Q: The target is a GAF domain-containing protein from Alteromonadaceae, with this sequence: MPDYPRLPHELERLRALKNMNIIDTEQDKLLDAITLEARNHFNSKSCLISLITEDRQWFKSKQGLDVSETPRKISFCTYAIAEEEYLIIPDSLADERFKNNPLVTGAPFIRAYAGSILHTGEGYEVGTFCLLFDKPRTFSDEDISDLQRFGAAAEKVLIEGYSIR

The starting minibinder is: SKKVFNQILAALKKVEKKMKKDPKNADLAKKAKAAIAHMEKIGPKPENEPEEFLPIVRVLIDLRKKDRELWDELKKLVIKYNQ

Structure prediction before any mutation:
């Protein structure tokens, strides 16, 4: 049994993601521009568009990270998609869910996380627009508002660029 | 395509003109002006690098809360141009 929360509509979520035909596809230069601008805006270690399949976290866009995917079970994003709008982790070592996570105790040594949930046009959670930090930090209301603005831009590109039957 | 490029440029000019009318939007007007200058410098291209979208992205991030209709127009054009 997976240790991360399961969504009640998980099968529908996975079908919606599959219908995007986006997993294992080429880099998208517009999505990369959005993650690049966000990484610079927040001065984060990484900025990612992370898509969560049944068992994979696959990065449609990545800035400041050299891997293209991880297992779903070690992702922060699999917890984030179970939230309503976003997930904020100011200090991973102070969070019981993440303090022993391989991405915290080993490379890339994630110490803070902020992720805005991305949806299909039908409203199904497919992943996150997220920021990774190598030091703990606080997130102001302005930081969260900015994260959601970047997330909304990325979400609309996904909906209008990939949401095809 | 060159047609979509020109439509983006026209949309950005609408953004700059409208945002200049209200001092509260001066920063966004500056971003729109910078995006116009950038596009005029580089011209239409068959392929763009992510860095070439940055001035337009800076406008998109801020525009929705200021003018939903202009935001929707610009967003659709930029997505089309990216394809």
């Amino acid at each position: 049994m997976p240790d991360y929360p399961r969504l009640p509509h998980e099968l529908e979520r996975l079908r919606a993601l599959k219908n995007m035909n986006i997993i294992d596809t080429e880099q998208d230069k517009l999505l990369d521009a959005i993650t690049l601008e966000a990484r610079n805006h927040f001065n984060s270690k990484s900025c990612l568009i992370s898509l969560i399949t049944e068992d994979r976290q696959w990065f449609k866009s990545k800035q400041g990270l050299d891997v293209s995917e991880t297992p779903r079970k070690i992702s922060f994003c699999t917890y984030a998609i179970a939230e309503e709008e976003y997930l904020i982790i100011p200090d991973s070592l102070a969070d019981e869910r993440f303090k022993n996570n391989p991405l915290v105790t080993g490379a890339p040594f994630i110490r803070a996380y902020a992720g805005s949930i991305l949806h299909t046009g039908e409203g199904y959670e497919v992943g996150t627009f997220c920021l990774l930090f190598d030091k703990p930090r606080t997130f102001s209301d302005e930081d969260i508002s900015d994260l959601q603005r970047f997330g909304a831009a990325a979400e609309k590109v996904l909906i209008e660029g990939y949401s095809i039957r | 395509s060159k047609k979509v490029f020109n439509q983006i440029l026209a949309a950005l000019k609408k953004v700059e003109k409208k945002m200049k009318k209200d001092p509260k939007n001066a920063d966004l007007a500056k971003k729109a002006k910078a995006a116009i200058a950038h596009m005029e410098k580089i011209g239409p291209k068959p392929e763009n690098e992510p860095e070439e979208f940055l001035p337009i992205v800076r406008v998109l991030i801020d525009l929705r809360k200021k003018d939903r209709e202009l935001w929707d127009e610009l967003k659709k054009l930029v997505i089309k141009y990216n394809q």

A: Binding outcomes here are judged from predicted structures, so both are computed rather than measured.

Q: What does I61→L + I79→S do to the binder?

A: Predicted affinity decreases sharply. In the starting design, binder I61 rests on target F150, and binder I79 on target V157 and E160. The variant cannot be placed reliably. Leucine changes the side chain's branching and serine removes most of a nonpolar surface, so either could spoil the fit.

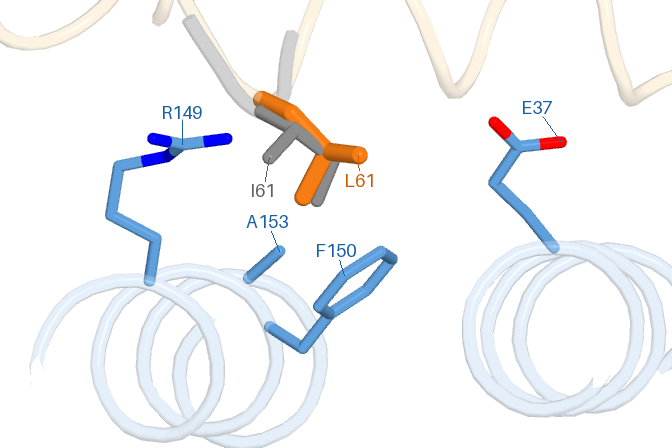
I61→L near target R149, F150 and A153, with the old side chain gray, the new one orange and target residues blue. Here and below, any dashes link polar atoms that lie close in one sampled model; a bond that most other predictions lack is treated as absent in the text.

Q: What about E49→F + P50→D + F53→L?

A: The modelled interaction gets much weaker. Binder P50 and F53 originally share a patch formed by target K29, L30, D32 and A33, while binder E49 only grazes it. No dependable binding mode emerges. Aspartate may be repelled by target D32, and leucine may cover less than the aromatic ring.

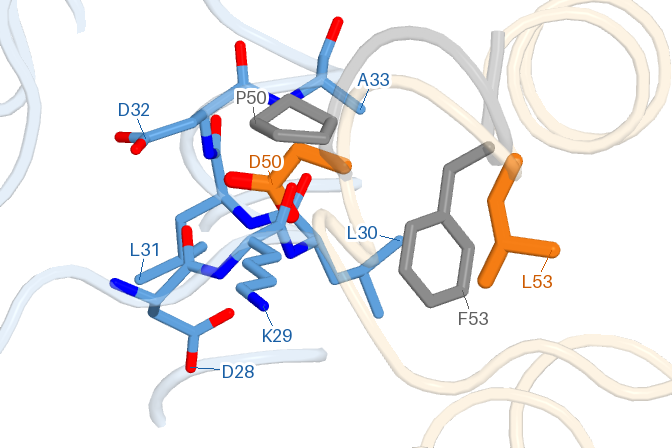
P50→D + F53→L laid onto the earlier pose, near target K29, L30, D32 and A33.

Q: And L54→F + D62→S + K75→Y?

A: Predicted affinity is about unchanged, so the start remains the incumbent. The binder sits differently, however. Its residue 54 moves from target A33, L36 and E37 to R149, F150 and A153. Binder residue 75 trades a salt bridge with target E160 for a hydrogen bond to the backbone of target K29, and residue 62 loses a faint contact with target R149. The new contacts seem to offset the lost ones.

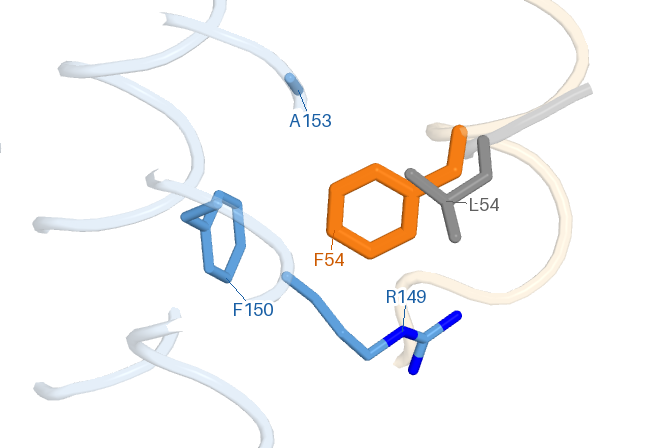
L54→F near target R149, F150 and A153, with the old binder laid onto the new pose.

Q: How does F53→D + I61→F fare?

A: There is a large decrease in predicted affinity, and the docking becomes uncertain. Binder F53 normally covers target K29, L30 and A33, where burying a carboxylate is probably costly. Phenylalanine could also be too bulky where binder I61 meets target F150.

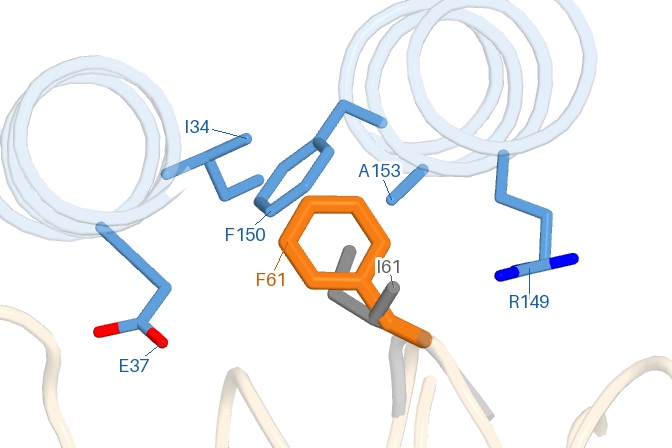
I61→F laid onto the earlier pose, near target I34, F150 and A153.

Q: What happens with P50→S + N82→M?

A: The modelled interaction gets far weaker, with no trustworthy placement. In the incumbent, binder P50 lies against target K29, D32 and A33, and binder N82 hydrogen bonds to target D28 and the backbone of L30. Methionine cannot reproduce those amide bonds, and serine lacks proline's rigid ring; either loss may matter.

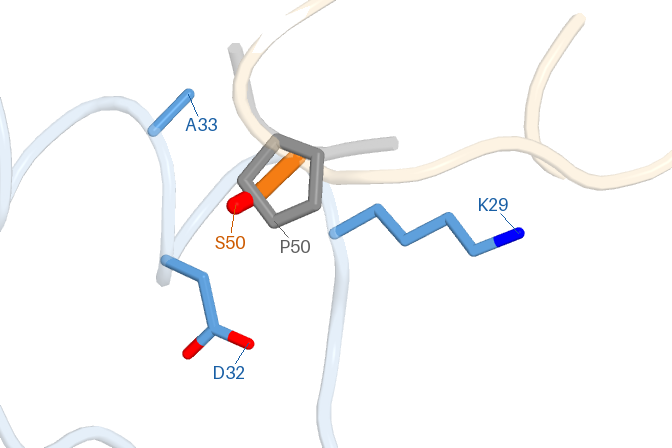
P50→S beside target K29, D32 and A33.

Q: And I61→D + Q83→S?

A: Predicted affinity decreases steeply, and the binder's position is unresolved. Binder Q83 only brushes target E160 and G161, so the likelier cause is a charge replacing the isoleucine against target F150, though this round does not separate the two.

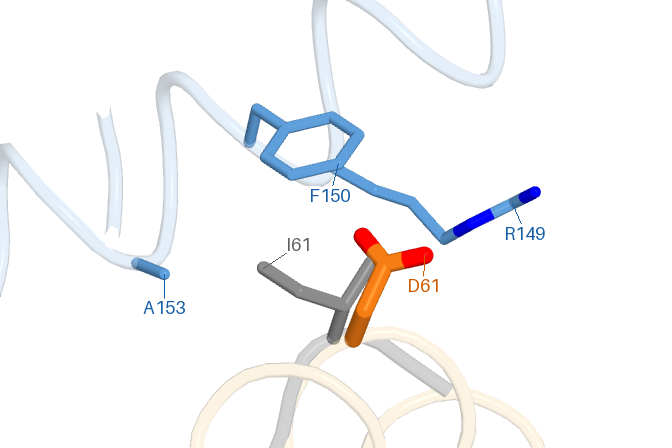
I61→D laid onto the earlier pose, near target R149, F150 and A153.

Q: What comes of N48→Y + E49→P + I79→T?

A: Again the modelled interaction gets much weaker, and no reliable complex results. The backbone of binder N48 originally hydrogen bonds to target K29, and a neighbouring proline might distort that loop. Threonine also offers less nonpolar surface than binder I79 presents to target V157 and E160.

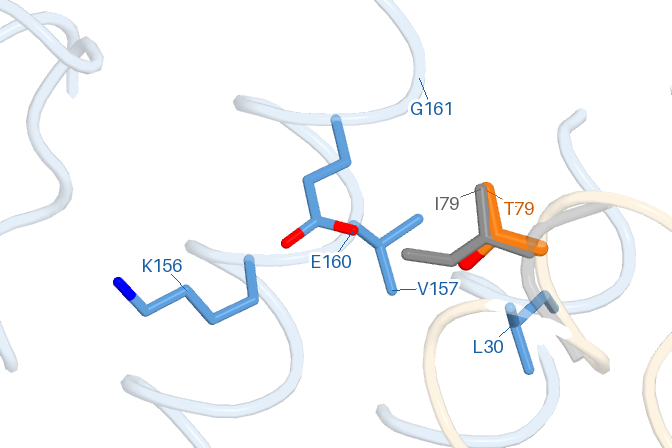
I79→T laid onto the earlier pose, near target L30, V157 and E160.

Q: What about R64→Y + K76→S + I79→Y?

A: Predicted affinity increases greatly, and this variant becomes the incumbent. Binder R64 hardly reaches target A152, whereas Y64 leans on target K156. Binder Y79 keeps the contact with target V157, adds L30 and hydrogen bonds to D28. Binder S76 gives up only a marginal contact with target E160.

Elsewhere, binder W71 gains target E160, while binder K75 loses its salt bridge there and binder V78 leaves target L30. The tyrosines plausibly outweigh these losses by pairing broad rings with polar tips, but no mutation is tested alone.

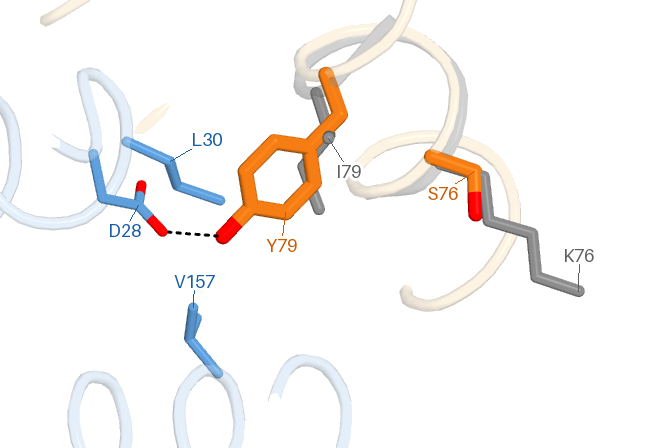
I79→Y + K76→S with target D28, L30 and V157, the old binder laid onto the new pose.

Q: On that incumbent, what does F53→Y + K65→A do?

A: The modelled interaction gets weaker. Binder F53 touches target K29 and A33, but Y53 retains only A33, which may explain the decline. Binder residue 65 has no persistent target contact before or after, although an indirect effect is possible.

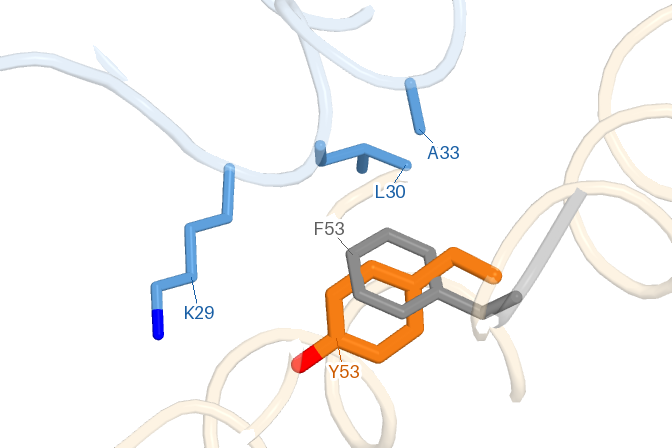
F53→Y near target K29, L30 and A33.

Q: And F53→S + L60→W + I61→Y?

A: A large decrease in predicted affinity follows, with no settled binding mode. Serine removes the ring lying on target K29 and A33. Binder I61 now fits against target R149, F150 and A153, and binder L60 skims target L30, so two large aromatics there may crowd the interface.

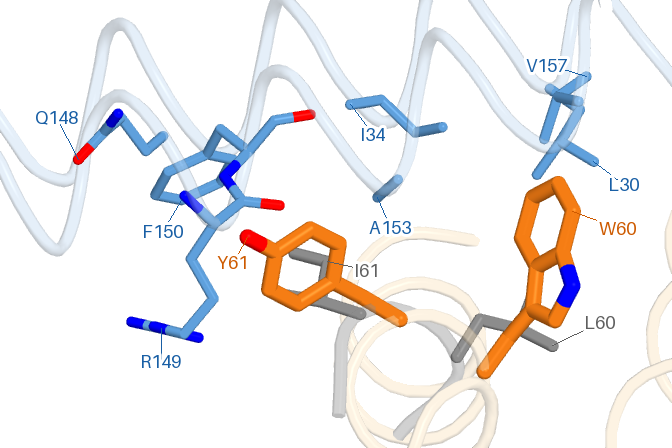
I61→Y + L60→W laid onto the earlier pose, near target L30, R149, F150 and A153.

Q: How does L54→V + R58→K compare?

A: Predicted affinity decreases. Binder V54 still touches target L36 and E37 but loses A33. Binder K58 stays against target E37 without arginine's salt bridge, and binder V57 loses its contact with that glutamate. Both mutations keep their chemical class, which suggests that reach and shape matter here.

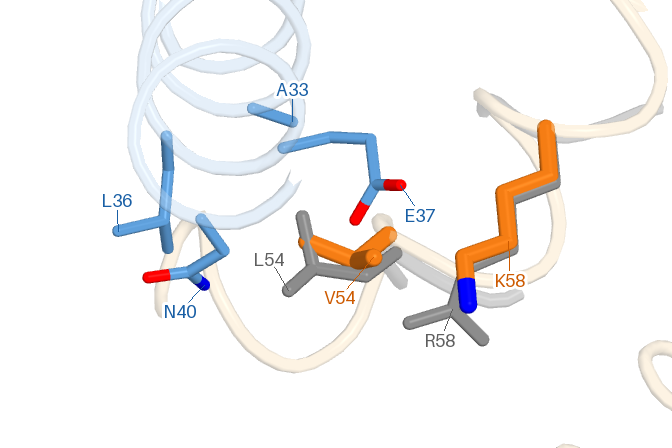
L54→V + R58→K beside target A33, L36 and E37.

Q: What of E51→I + L54→E?

A: The modelled interaction gets far weaker, and the variant has no convincing placement. In the incumbent, binder E51 touches target L36, and binder L54 sits among target A33, L36 and E37. Glutamate at 54 would put a charge on a largely nonpolar patch beside another acid, a plausible penalty.

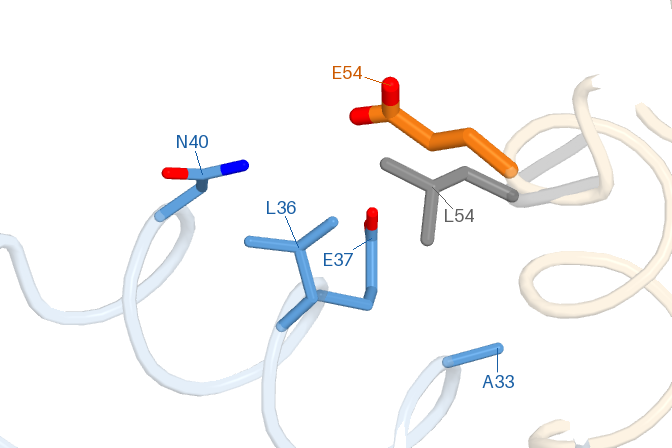
L54→E beside target A33, L36 and E37.

Q: And E51→L + F53→L + I61→D?

A: Predicted affinity decreases heavily, leaving the complex poorly defined. The mutations alter the binder's contacts with target L36, with K29 and A33, and with R149, F150 and A153, respectively. Both variants carrying binder D61 fare badly, suggesting that target R149 does not compensate for a buried acid, though each has other mutations.

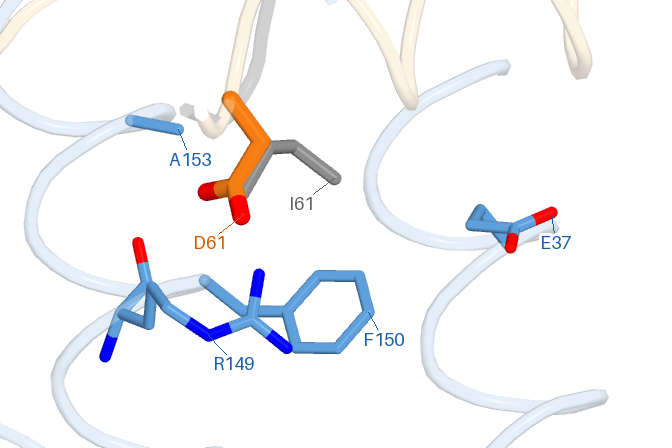
I61→D laid onto the earlier pose, near target E37, R149, F150 and A153.

Q: What does F53→Y + K75→I do?

A: The modelled interaction gets much stronger, making this the incumbent. Binder K75 touches target E160, whereas I75 settles against target A153, V157 and K156, whose long aliphatic stem can also support nonpolar packing. Binder Y53 keeps target K29 and A33 and adds L30.

Binder E49 gains a salt bridge to target K29, and binder Y64 now meets target R149 and A152. The binder loses its N48 hydrogen bond and a salt bridge from D62 to target R149, but its K31 is no longer close to that like charge. Since F53→Y also appears in a losing variant, isoleucine is the likelier contributor, though that remains an inference.

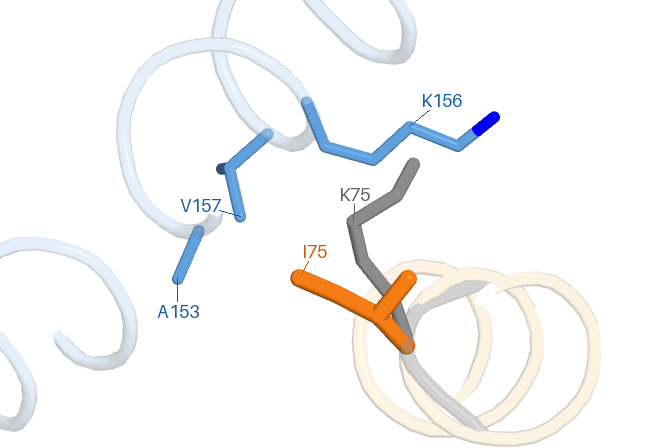
K75→I near target A153, K156 and V157, with the old binder laid onto the new pose.

Q: From there, what about E49→Q + Y79→N?

A: Predicted affinity holds about level, and the incumbent stays. Binder Q49 loses the salt bridge to target K29. Binder Y79, by now lying on target E160 and G161, gives way to an asparagine that touches target L30 and V157 and hydrogen bonds to the latter's backbone. Gains and losses may cancel.

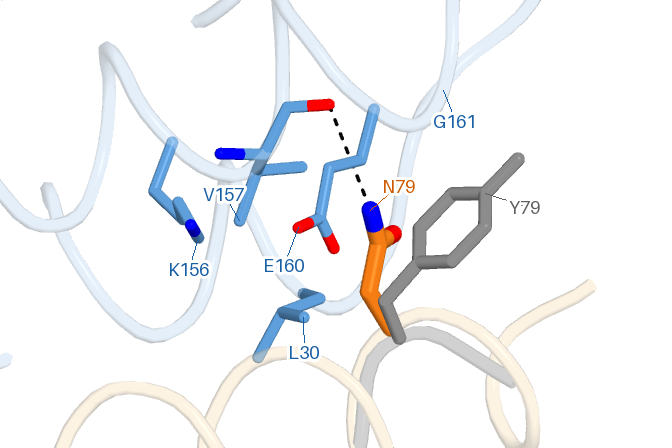
Y79→N among target L30, V157, E160 and G161.

Q: And P50→Q + D62→E?

A: The modelled interaction is essentially unchanged, so neither mutation is kept. Binder Q50 retains target D32 and A33, exchanges K29 for L36 and hydrogen bonds to target Q63. Either acid at binder position 62 only grazes target R149. Proline therefore seems replaceable when the substitute supplies comparable contacts.

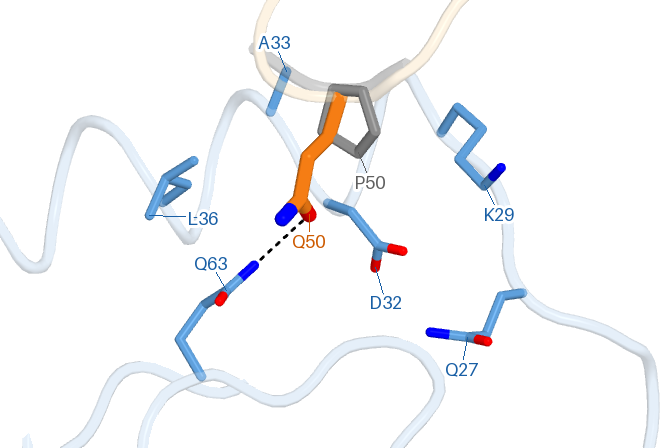
P50→Q near target K29, D32, A33, L36 and Q63.

Q: How does E49→W + N82→E fare?

A: Predicted affinity decreases. Binder W49 forfeits the salt bridge to target K29, and binder P50 also loses touch with that lysine. Binder E82 hydrogen bonds to the backbone of target K29 and L30, but puts a negative charge beside target D28, formerly the asparagine's partner. Both electrostatic changes could contribute.

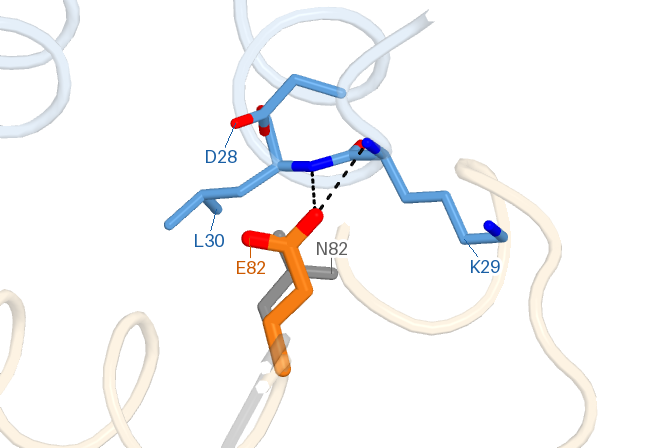
N82→E beside target D28, K29 and L30.

Q: Which design ranks highest overall?

A: The one carrying F53→Y + R64→Y + K75→I + K76→S + I79→Y, with a confidently modelled interface and predicted affinity far above the start: SKKVFNQILAALKKVEKKMKKDPKNADLAKKAKAAIAHMEKIGPKPENEPEEYLPIVRVLIDLYKKDRELWDELISLVYKYNQ

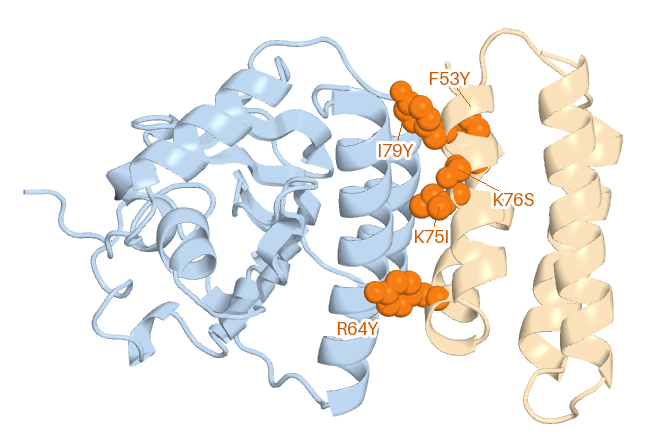
The final complex, with the target pale blue, the binder pale orange and side chains that differ from the start as orange spheres.

Q: What does this target want from a binder?

A: The predictions favor two binder helices with a nonpolar centre and a polar rim. Against the target stretch from K29 to E37, that means an aromatic at binder position 53, leucine at 54, valine at 57, and proline or glutamine at 50. Against the target stretch from R149 to G161, it means isoleucines at binder positions 61 and 75, flanked by Y64, W71 and Y79, although asparagine appears tolerated at 79.

Around the rim, they favor binder R58 pairing with target E37 and a neutral amide at binder position 82 facing target D28. The top design also links binder E49, D72 and S76 to target K29, K156 and E160, respectively.

They disfavor acids at binder positions 50, 53, 54, 61 and 82, smaller side chains at 53 and 54, and every tested replacement of I61. Because the mutations come in groups, each of these preferences is an inference.